Student: The target is an HTH araC/xylS-type domain-containing protein: MKEKRVSALNAEIAEKRRLMRAAYGKACISPTELAAEVGYSPHARFGDMWAQRNGIPPVQLGPRKRVYEIDLVAKAIVQARGMC
The starting antibody Fv is: VH: QVQLVQSGAEVKKPGSSVKVSCKASGGTISDFAISWVRQAPGQGLEWMGWIDPYTGETNYAQKFQGRVIITADESSNTAYMELNSLKSEDTAVYYCAKFEDPDGYPGDGEYNNALDIWGQGTMVTVSS VL: DIVLTQTPLSLPVSLGDQASISCRSSQSHNPYSPFGSVHWYLQKPGQSPKLLIYKISNRASGVPDRFSGSGSGTDFTLKISRVEAEDLGVYFCSQMGYGARITFGAGTKLELK

Predicted structure:
Amino acid sequence: MKEKRVSALNAEIAEKRRLMRAAYGKACISPTELAAEVGYSPHARFGDMWAQRNGIPPVQLGPRKRVYEIDLVAKAIVQARGMC
Amino acid sequence: QVQLVQSGAEVKKPGSSVKVSCKASGGTISDFAISWVRQAPGQGLEWMGWIDPYTGETNYAQKFQGRVIITADESSNTAYMELNSLKSEDTAVYYCAKFEDPDGYPGDGEYNNALDIWGQGTMVTVSS
Amino acid sequence: DIVLTQTPLSLPVSLGDQASISCRSSQSHNPYSPFGSVHWYLQKPGQSPKLLIYKISNRASGVPDRFSGSGSGTDFTLKISRVEAEDLGVYFCSQMGYGARITFGAGTKLELK
Repeated sequence: MKEKRVSALNAEIAEKRRLMRAAYGKACISPTELAAEVGYSPHARFGDMWAQRNGIPPVQLGPRKRVYEIDLVAKAIVQARGMC
Repeated sequence: QVQLVQSGAEVKKPGSSVKVSCKASGGTISDFAISWVRQAPGQGLEWMGWIDPYTGETNYAQKFQGRVIITADESSNTAYMELNSLKSEDTAVYYCAKFEDPDGYPGDGEYNNALDIWGQGTMVTVSS
Repeated sequence: DIVLTQTPLSLPVSLGDQASISCRSSQSHNPYSPFGSVHWYLQKPGQSPKLLIYKISNRASGVPDRFSGSGSGTDFTLKISRVEAEDLGVYFCSQMGYGARITFGAGTKLELK
């Protein structure tokens, strides 16, 4: 029972990662893209706030340029689904 | 309340370009995202792309990739949509529209990416 | 990209009728994606589109309570309990899908018989 639930969750995470990587064509997304992916308007402030609350560290590309790994975002989205 | 006022109607020849402006008032353009949507005569709505004016980041519909350029200028509080290599099938009314802010802080449960405020539209006619 | 299929494309009514408009999304995905959030717009003749219903069932400011939205998964419905003359026009559904791209349905024209 516990093993079946964990395996199903892992399968959903893997599928979400695959869909997002295919949709964006890259391994990382911007804060603006993250905001849109989680249902907010596509604005960087909402993506950054969501990432902070979900413990997703940015990859800093410059002082005002950061991206987020799709694999971490997808996992967090799937893990949060029971909360909605 | 935010208002969006667009530039006037244009008549263009095939092969030329058009640049439509969308001026915001009652709010600062870098605080919200903007979409551009067009409507050919007697047809439905067709999404062209959006811009995050804070970062300058854009996202274009595949149909318009390579032909459309969406920009924003904070100093004039104005967004722009430029469409290049115009064809007769580009004859349409072009709208800018503002994305609604989320219904609360991220993580508080409410998502919102609707387009709540629309400009009045700009007729662009492409003819020989 | 998501395809939104609206039915019917034309809906002739008499004033006071109930009206029901369907929007079906081509893509099913998990409930944490924006793909489950459908919005409705009304475009009256000669006017810009106006937001009517957001996030499936929430009425925009100033929208009368005779308008209601419902749905889940891939199937969404807009209902008007008693059609008034000011309700005539074209209704569009929309959804943000993969790659943060927006799709509109083809529209449903609500018109007098």

Tutor: The structures and binding effects we discuss all come from prediction, not from laboratory measurement.

Student: Numbering each chain sequentially, what does heavy Asp52Thr/Tyr105Phe/Gly107Asp do?

Tutor: Heavy Asp52 hydrogen-bonds to target Thr32 and the Ala44 backbone and lies against His43. Heavy Tyr105 grazes target Tyr40, to which heavy Gly107 makes a backbone hydrogen bond. The candidate ranks far lower than the starting design, which remains the reference. No reliable pose emerges. Losing the aspartate's bonds may matter, but three substitutions share the blame.

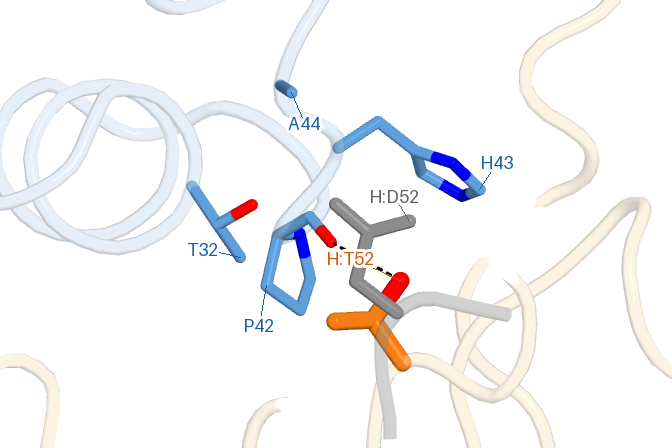
Heavy Asp52Thr near target Thr32, His43 and Ala44, with the old side chain gray, the new one orange and target residues blue. In every panel, a dashed line is a polar contact in that particular model; the text goes by what most predictions agree on, which may be fewer bonds.

Student: What about heavy Asp31Tyr with light Tyr32Gln?

Tutor: Heavy Asp31 bonds through its backbone to target Arg45, and light Tyr32 rests on target Val78 and Arg81. Predicted affinity decreases sharply. The backbone bond survives, but light Gln32 finds no lasting contact. Uncovering that patch could be costly, as could removing a negative charge near target Arg45.

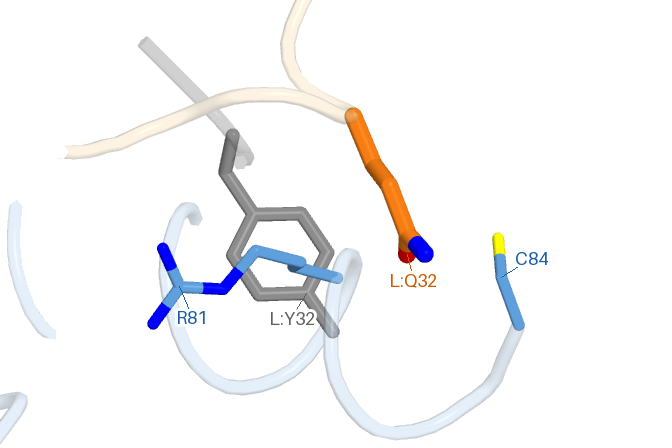
Light Tyr32Gln near target Arg81 and Cys84.

Student: And heavy Pro106Leu with light Pro34Leu?

Tutor: The heavy proline sits against target Tyr40 and Met49, the light one against target Glu37 and Gly39. The candidate scores about level with the reference and is not kept. Heavy Leu106 loses contact, and light Leu34 only brushes target Val38. Heavy Asp31 trades its backbone bond for a salt bridge with target Arg45, perhaps offsetting the losses.

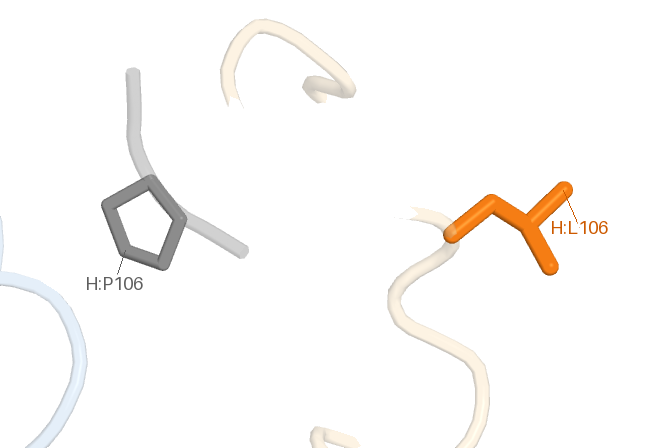
Heavy Pro106Leu, with no target residue close enough to draw.

Student: Suppose heavy Pro106Leu is paired with light Asn30Ser?

Tutor: Besides the proline's contacts, that involves light Asn30's faint touch on target Lys16. Predicted affinity is essentially unchanged, so the reference stays. Neither new residue holds the target, while light Tyr98 gains packing on target Met20 and Glu37. Heavy Pro106 looks replaceable here.

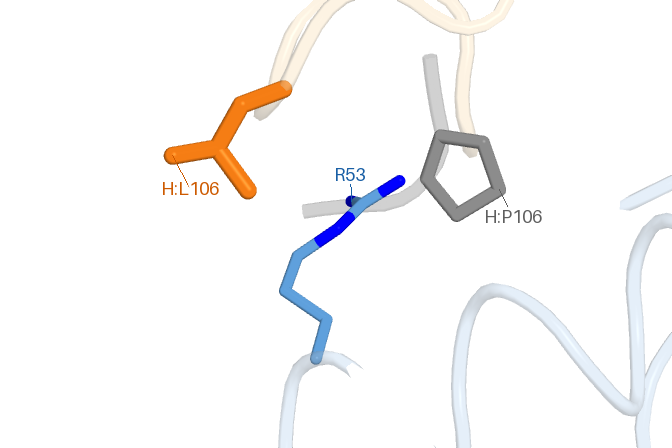
Heavy Pro106Leu near target Arg53.

Student: How does light Pro34Lys/Ala100Tyr fare?

Tutor: Light Pro34 lies on target Glu37 and Gly39, and light Ala100 just reaches target Ala36. The calculation disfavors this pair. Light Tyr100 packs against target Tyr24, Ala36 and Glu37 and hydrogen-bonds to the glutamate, while light Lys34 merely skims target Val38. Leucine gave up the same proline contacts without an overall penalty, so the contacts alone don't explain the drop.

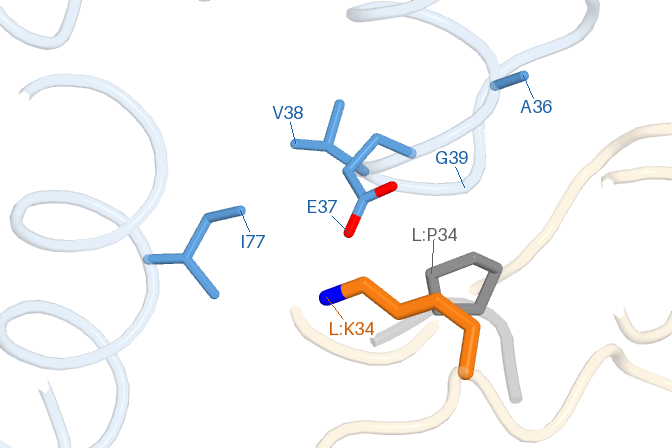
Light Pro34Lys beside target Glu37, Val38 and Gly39.

Student: What happens with heavy Ala33Arg/Glu110Thr and light Gly99Glu?

Tutor: Heavy Ala33 sits against target Pro42. Heavy Glu110 grazes target Tyr40, and light Gly99 grazes target Ala23 and Tyr24. This candidate is much less likely to bind, by the model, and has no dependable pose. Arginine may be too long for the space beside target Pro42, though it is not tested alone.

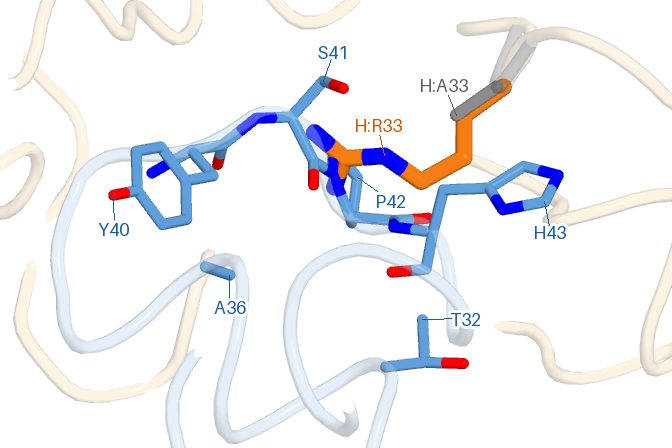
Heavy Ala33Arg overlaid on the reference pose, near target Ser41, Pro42 and His43.

Student: And heavy Glu57Asn with light Gly99Phe/Ala100Val?

Tutor: Heavy Glu57 hydrogen-bonds to target Ser30 and Thr32, despite the like charge of target Glu33 nearby. The light residues sit loosely by target Ala23, Tyr24 and Ala36. The result scores far below the reference, and its placement is uncertain. The shorter asparagine may miss those hydroxyls, or the branched valine may fit poorly.

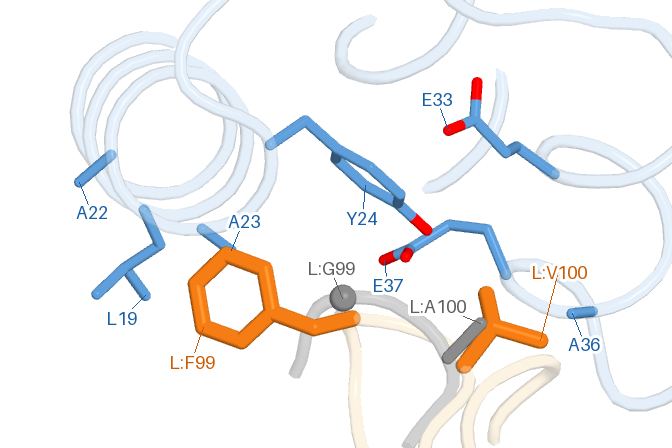
Light Gly99Phe/Ala100Val overlaid on the reference pose, near target Ala23, Tyr24 and Ala36.

Student: What about heavy Tyr111Leu/Asn113Asp?

Tutor: Heavy Tyr111 covers target Val38, Gly39 and Tyr40, and heavy Asn113 brushes target Gly39 through Ser41. Predicted affinity decreases steeply, with no trustworthy pose. Leucine's side chain cannot hydrogen-bond and aspartate adds a charge; either might suit this stretch of exposed backbone poorly.

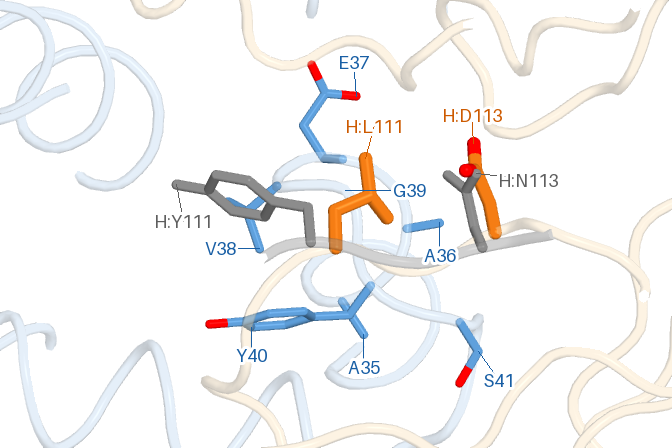
Heavy Tyr111Leu/Asn113Asp overlaid on the reference pose, along target Val38 through Ser41.

Student: How about heavy Pro102Lys/Asn113His with light Arg101Gln?

Tutor: Heavy Pro102 nestles against target Tyr40 and Phe46. Heavy Asn113 lightly touches the loop around that tyrosine, and light Arg101 grazes target Ala23. The candidate is strongly disfavored by the calculation, which cannot place it reliably. A flexible, charged lysine plausibly replaces proline poorly on aromatic rings, but heavy Asn113 has now changed in two steep drops too.

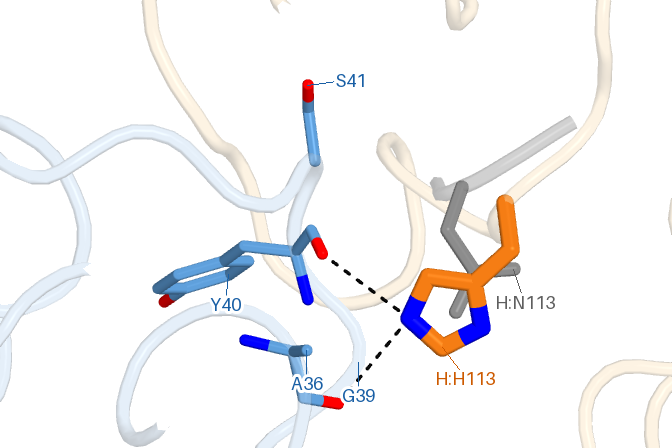
Heavy Asn113His near target Gly39, Tyr40 and Ser41.

Student: What does heavy Thr55Ser/Glu57Leu do?

Tutor: Heavy Thr55 skims target Thr32 and Ala44, while heavy Glu57 bonds to target Ser30 and Thr32. It ranks much lower, without a convincing pose. Leucine removes the repulsion from target Glu33 but cannot make those bonds, which suggests they are worth more than the repulsion costs.

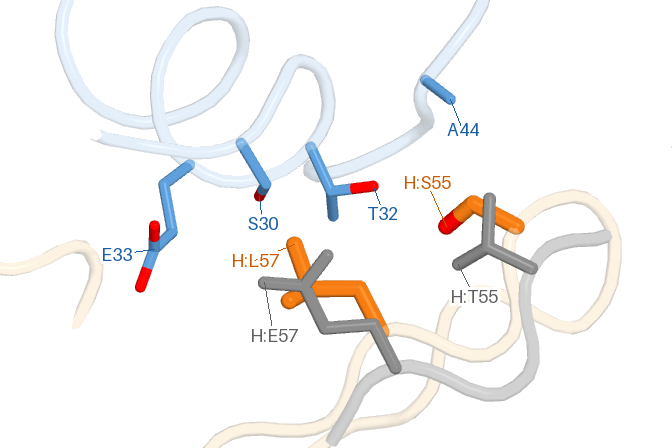
Heavy Thr55Ser/Glu57Leu overlaid on the reference pose, near target Ser30, Thr32 and Glu33.

Student: And heavy Tyr54Phe with light Ala100Thr?

Tutor: Heavy Tyr54 leans on target His43, and light Ala100 is just within reach of target Ala36. By the model, binding becomes far less likely, and no pose is secure. Phenylalanine keeps the ring, so the contacts offer little explanation. The missing hydroxyl could matter, or light position 100 may have little room.

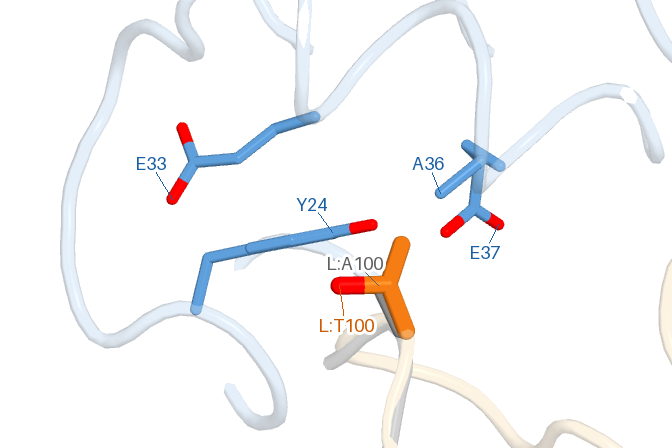
Light Ala100Thr overlaid on the reference pose, near target Tyr24, Ala36 and Glu37.

Student: What comes of light Asn30His/Tyr32Asn?

Tutor: Light Asn30 grazes target Lys16, and light Tyr32 lies on target Val78 and Arg81. The candidate ranks about equal and is set aside. Light Asn32 hardly reaches the arginine, but light His30 now packs against it and hydrogen-bonds to it. One ring seems to stand in for another, a compensation the glutamine candidate lacked.

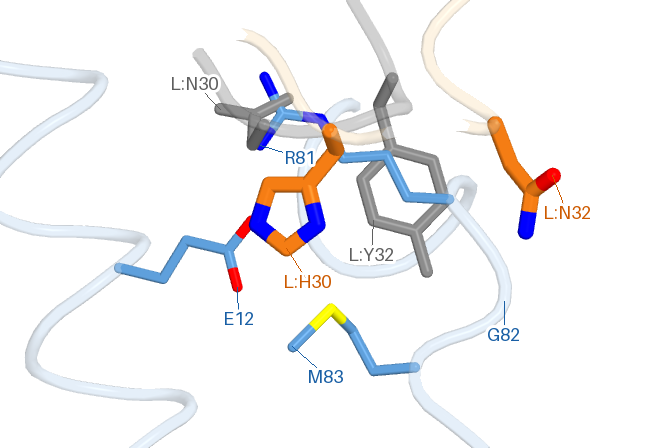
Light Asn30His/Tyr32Asn near target Glu12 and Arg81.

Student: What about heavy Ala33Thr with light Gly99Ala?

Tutor: Heavy Ala33 touches target Pro42, and light Gly99 sits loosely by target Ala23 and Tyr24. Predicted affinity increases, and this becomes the reference. Heavy Thr33 keeps the packing and adds a hydrogen bond to the proline's backbone, while light Ala99 still makes only slight contact. Heavy Glu100 also gains a backbone bond to target Ser41. A small hydroxyl-bearing residue probably fits where arginine did not, though the credit is shared.

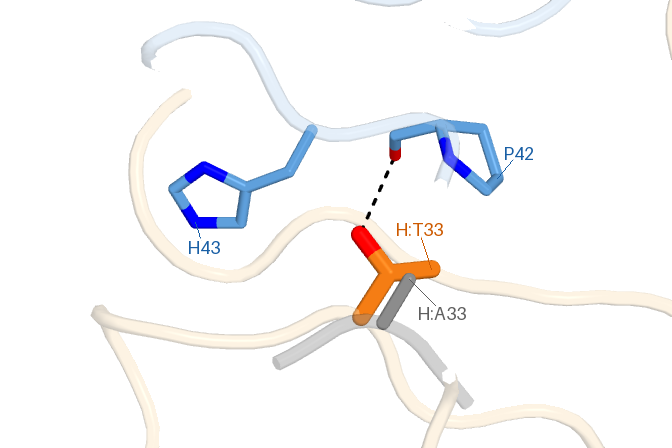
Heavy Ala33Thr beside target Pro42 and His43.

Student: On that reference, how does heavy Asp101Asn/Tyr111Gln do?

Tutor: Here heavy Asp101 only grazes target Arg45 and Phe46, and heavy Tyr111 rests on target Tyr40. The candidate scores above the reference and replaces it. Heavy Asn101 hydrogen-bonds to target Arg45. Heavy Gln111 packs on target Gly39 and Tyr40 and bonds to the Val38 backbone, which leucine's side chain could not do. The surrounding heavy loop gains backbone bonds to target Arg45 and Arg53, so it may be better seated overall.

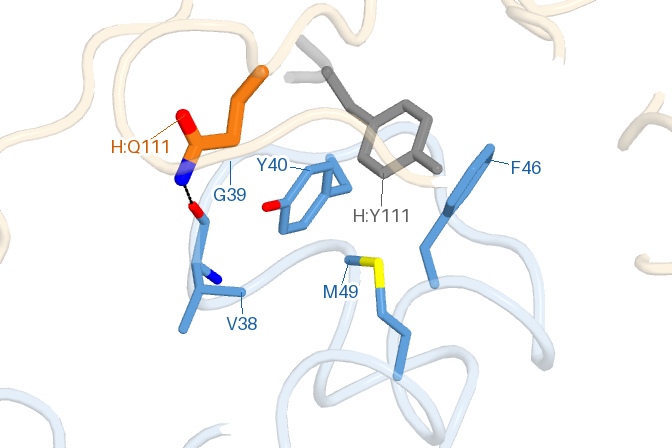
Heavy Tyr111Gln near target Val38, Gly39 and Tyr40.

Student: And heavy Asp52Pro with light Tyr98Glu?

Tutor: Heavy Asp52 still bonds to target Thr32 and the Ala44 backbone; light Tyr98 has no stable contact in this reference. The candidate falls far below it in rank, with no credible pose. Proline cannot supply the aspartate's bonds and may distort the loop, although the new glutamate could contribute.

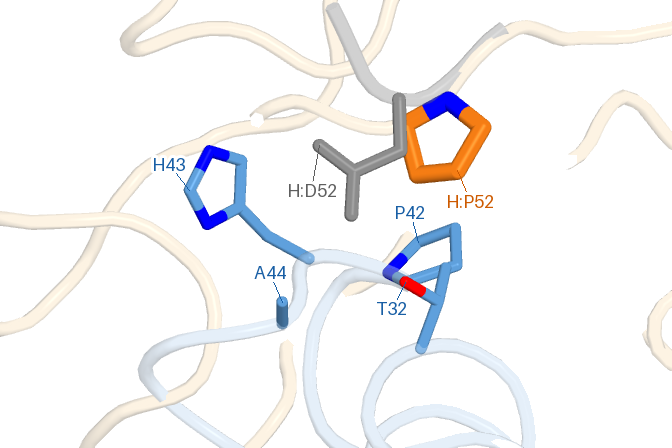
Heavy Asp52Pro overlaid on the reference pose, near target Thr32, His43 and Ala44.

Student: What about heavy Asp52Tyr with light Tyr32Trp?

Tutor: The aspartate holds those same bonds, and light Tyr32 now lies on target Glu12 and Val78. The model makes this candidate less likely to bind. Heavy Tyr52 packs against target Thr32, His43 and Ala44 without hydrogen bonds, and heavy Tyr54 loses its hold on that histidine. Light Trp32 settles on target Ile77 and Arg81. Packing apparently cannot replace the aspartate's polar grip.

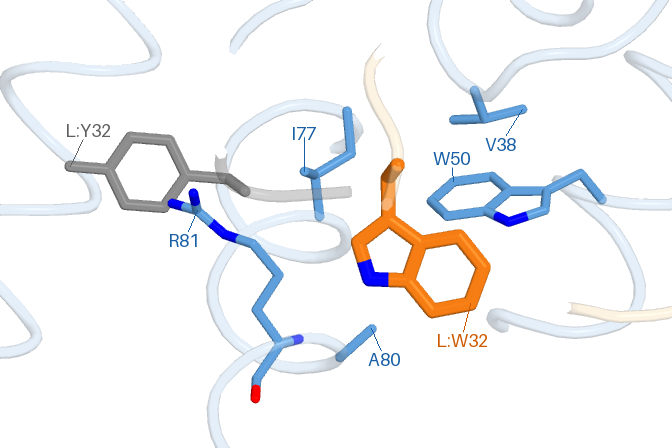
Light Tyr32Trp near target Ile77 and Arg81.

Student: How does heavy Phe99Tyr with light Phe35Gly/Gly36Arg fare?

Tutor: Heavy Phe99 lies against target Ser41 and Pro42, and neither light residue has a lasting contact. The calculation favors this candidate, making it the reference. Light Gly35 forms a backbone-to-backbone bond with target Glu37, and light Arg36 makes a salt bridge to that glutamate, despite target Lys16 nearby. Heavy Tyr99 stays on target Pro42, and heavy Asp108 gains a bond to target Tyr40. Glycine may let the loop approach so that arginine can pair with the acid, but no substitution is isolated.

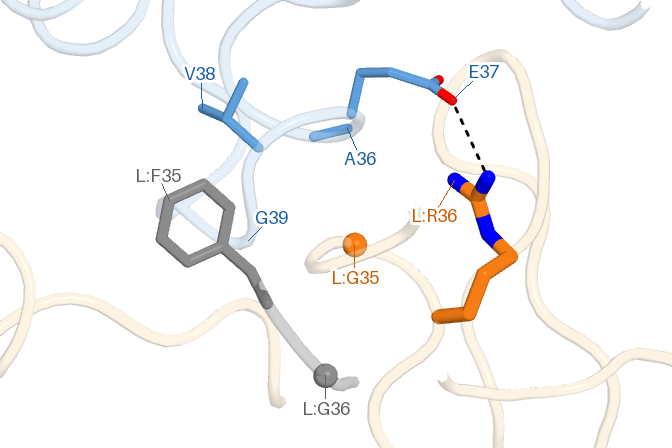
Light Phe35Gly/Gly36Arg near target Glu37 and Val38.

Student: And heavy Asn112Arg with light Ala99Tyr?

Tutor: Heavy Asn112 pairs backbone to backbone with target Ser41, and light Ala99 now packs on target Tyr24 and bonds to it through its backbone. Predicted affinity hardly moves, so the reference stands. Light Tyr99 adds a bond to the target Tyr24 backbone and reaches Lys26, but heavy Arg112 only brushes target Ser41 and heavy Asp108 leaves target Tyr40. Gains and losses seem to cancel.

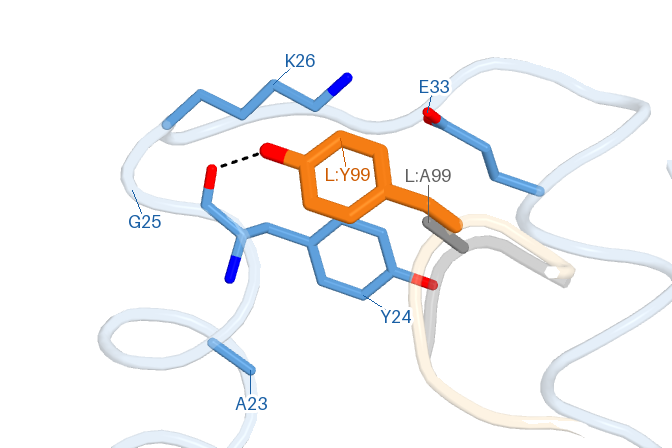
Light Ala99Tyr near target Tyr24 and Lys26.

Student: Which design is best overall?

Tutor: The one carrying heavy Ala33Thr/Phe99Tyr/Asp101Asn/Tyr111Gln and light Phe35Gly/Gly36Arg/Gly99Ala. It ranks far higher than the start, and its interface is predicted with confidence.

Its sequence is: VH: QVQLVQSGAEVKKPGSSVKVSCKASGGTISDFTISWVRQAPGQGLEWMGWIDPYTGETNYAQKFQGRVIITADESSNTAYMELNSLKSEDTAVYYCAKYENPDGYPGDGEQNNALDIWGQGTMVTVSS VL: DIVLTQTPLSLPVSLGDQASISCRSSQSHNPYSPGRSVHWYLQKPGQSPKLLIYKISNRASGVPDRFSGSGSGTDFTLKISRVEAEDLGVYFCSQMGYAARITFGAGTKLELK

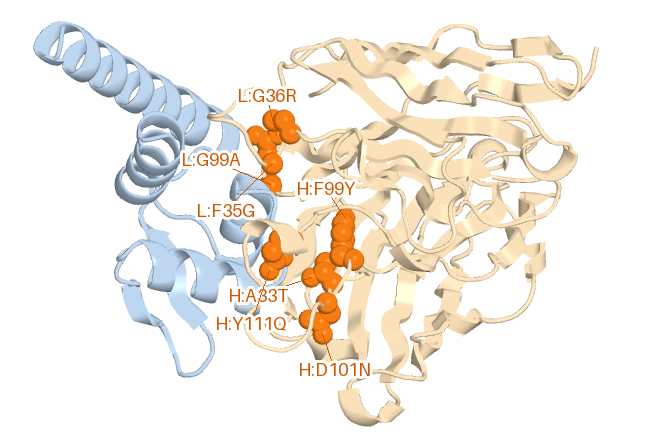
The whole final complex, with the target pale blue, the binder pale orange and side chains that differ from the start as orange spheres.

Student: So what does this target want from a binder?

Tutor: The predictions favor hydrogen bonds along the target's Gly39 to His43 loop and its flanks. That means a small polar residue at heavy 33 for the target Pro42 backbone, glutamine at heavy 111 beside target Tyr40, and backbone bonds from heavy 100 and 112 to target Ser41. Heavy Asp52 and Glu57 supply acceptors for target Thr32 and Ser30.

Around that core, they favor tyrosine at heavy 54 and 99 against target His43 and Pro42, proline at heavy 102 on target Phe46, and a ring near light 32 for target Arg81. Light Gly35 and Arg36 meet target Glu37 with backbone and positive charge, while heavy Asp108 pairs with target Arg53.

They disfavor candidates that replace heavy Asp52, Glu57 or Asn113, put a long charged residue at heavy 33 or 102, or enlarge light Ala100. Since substitutions always come in groups here, each of these preferences is an inference.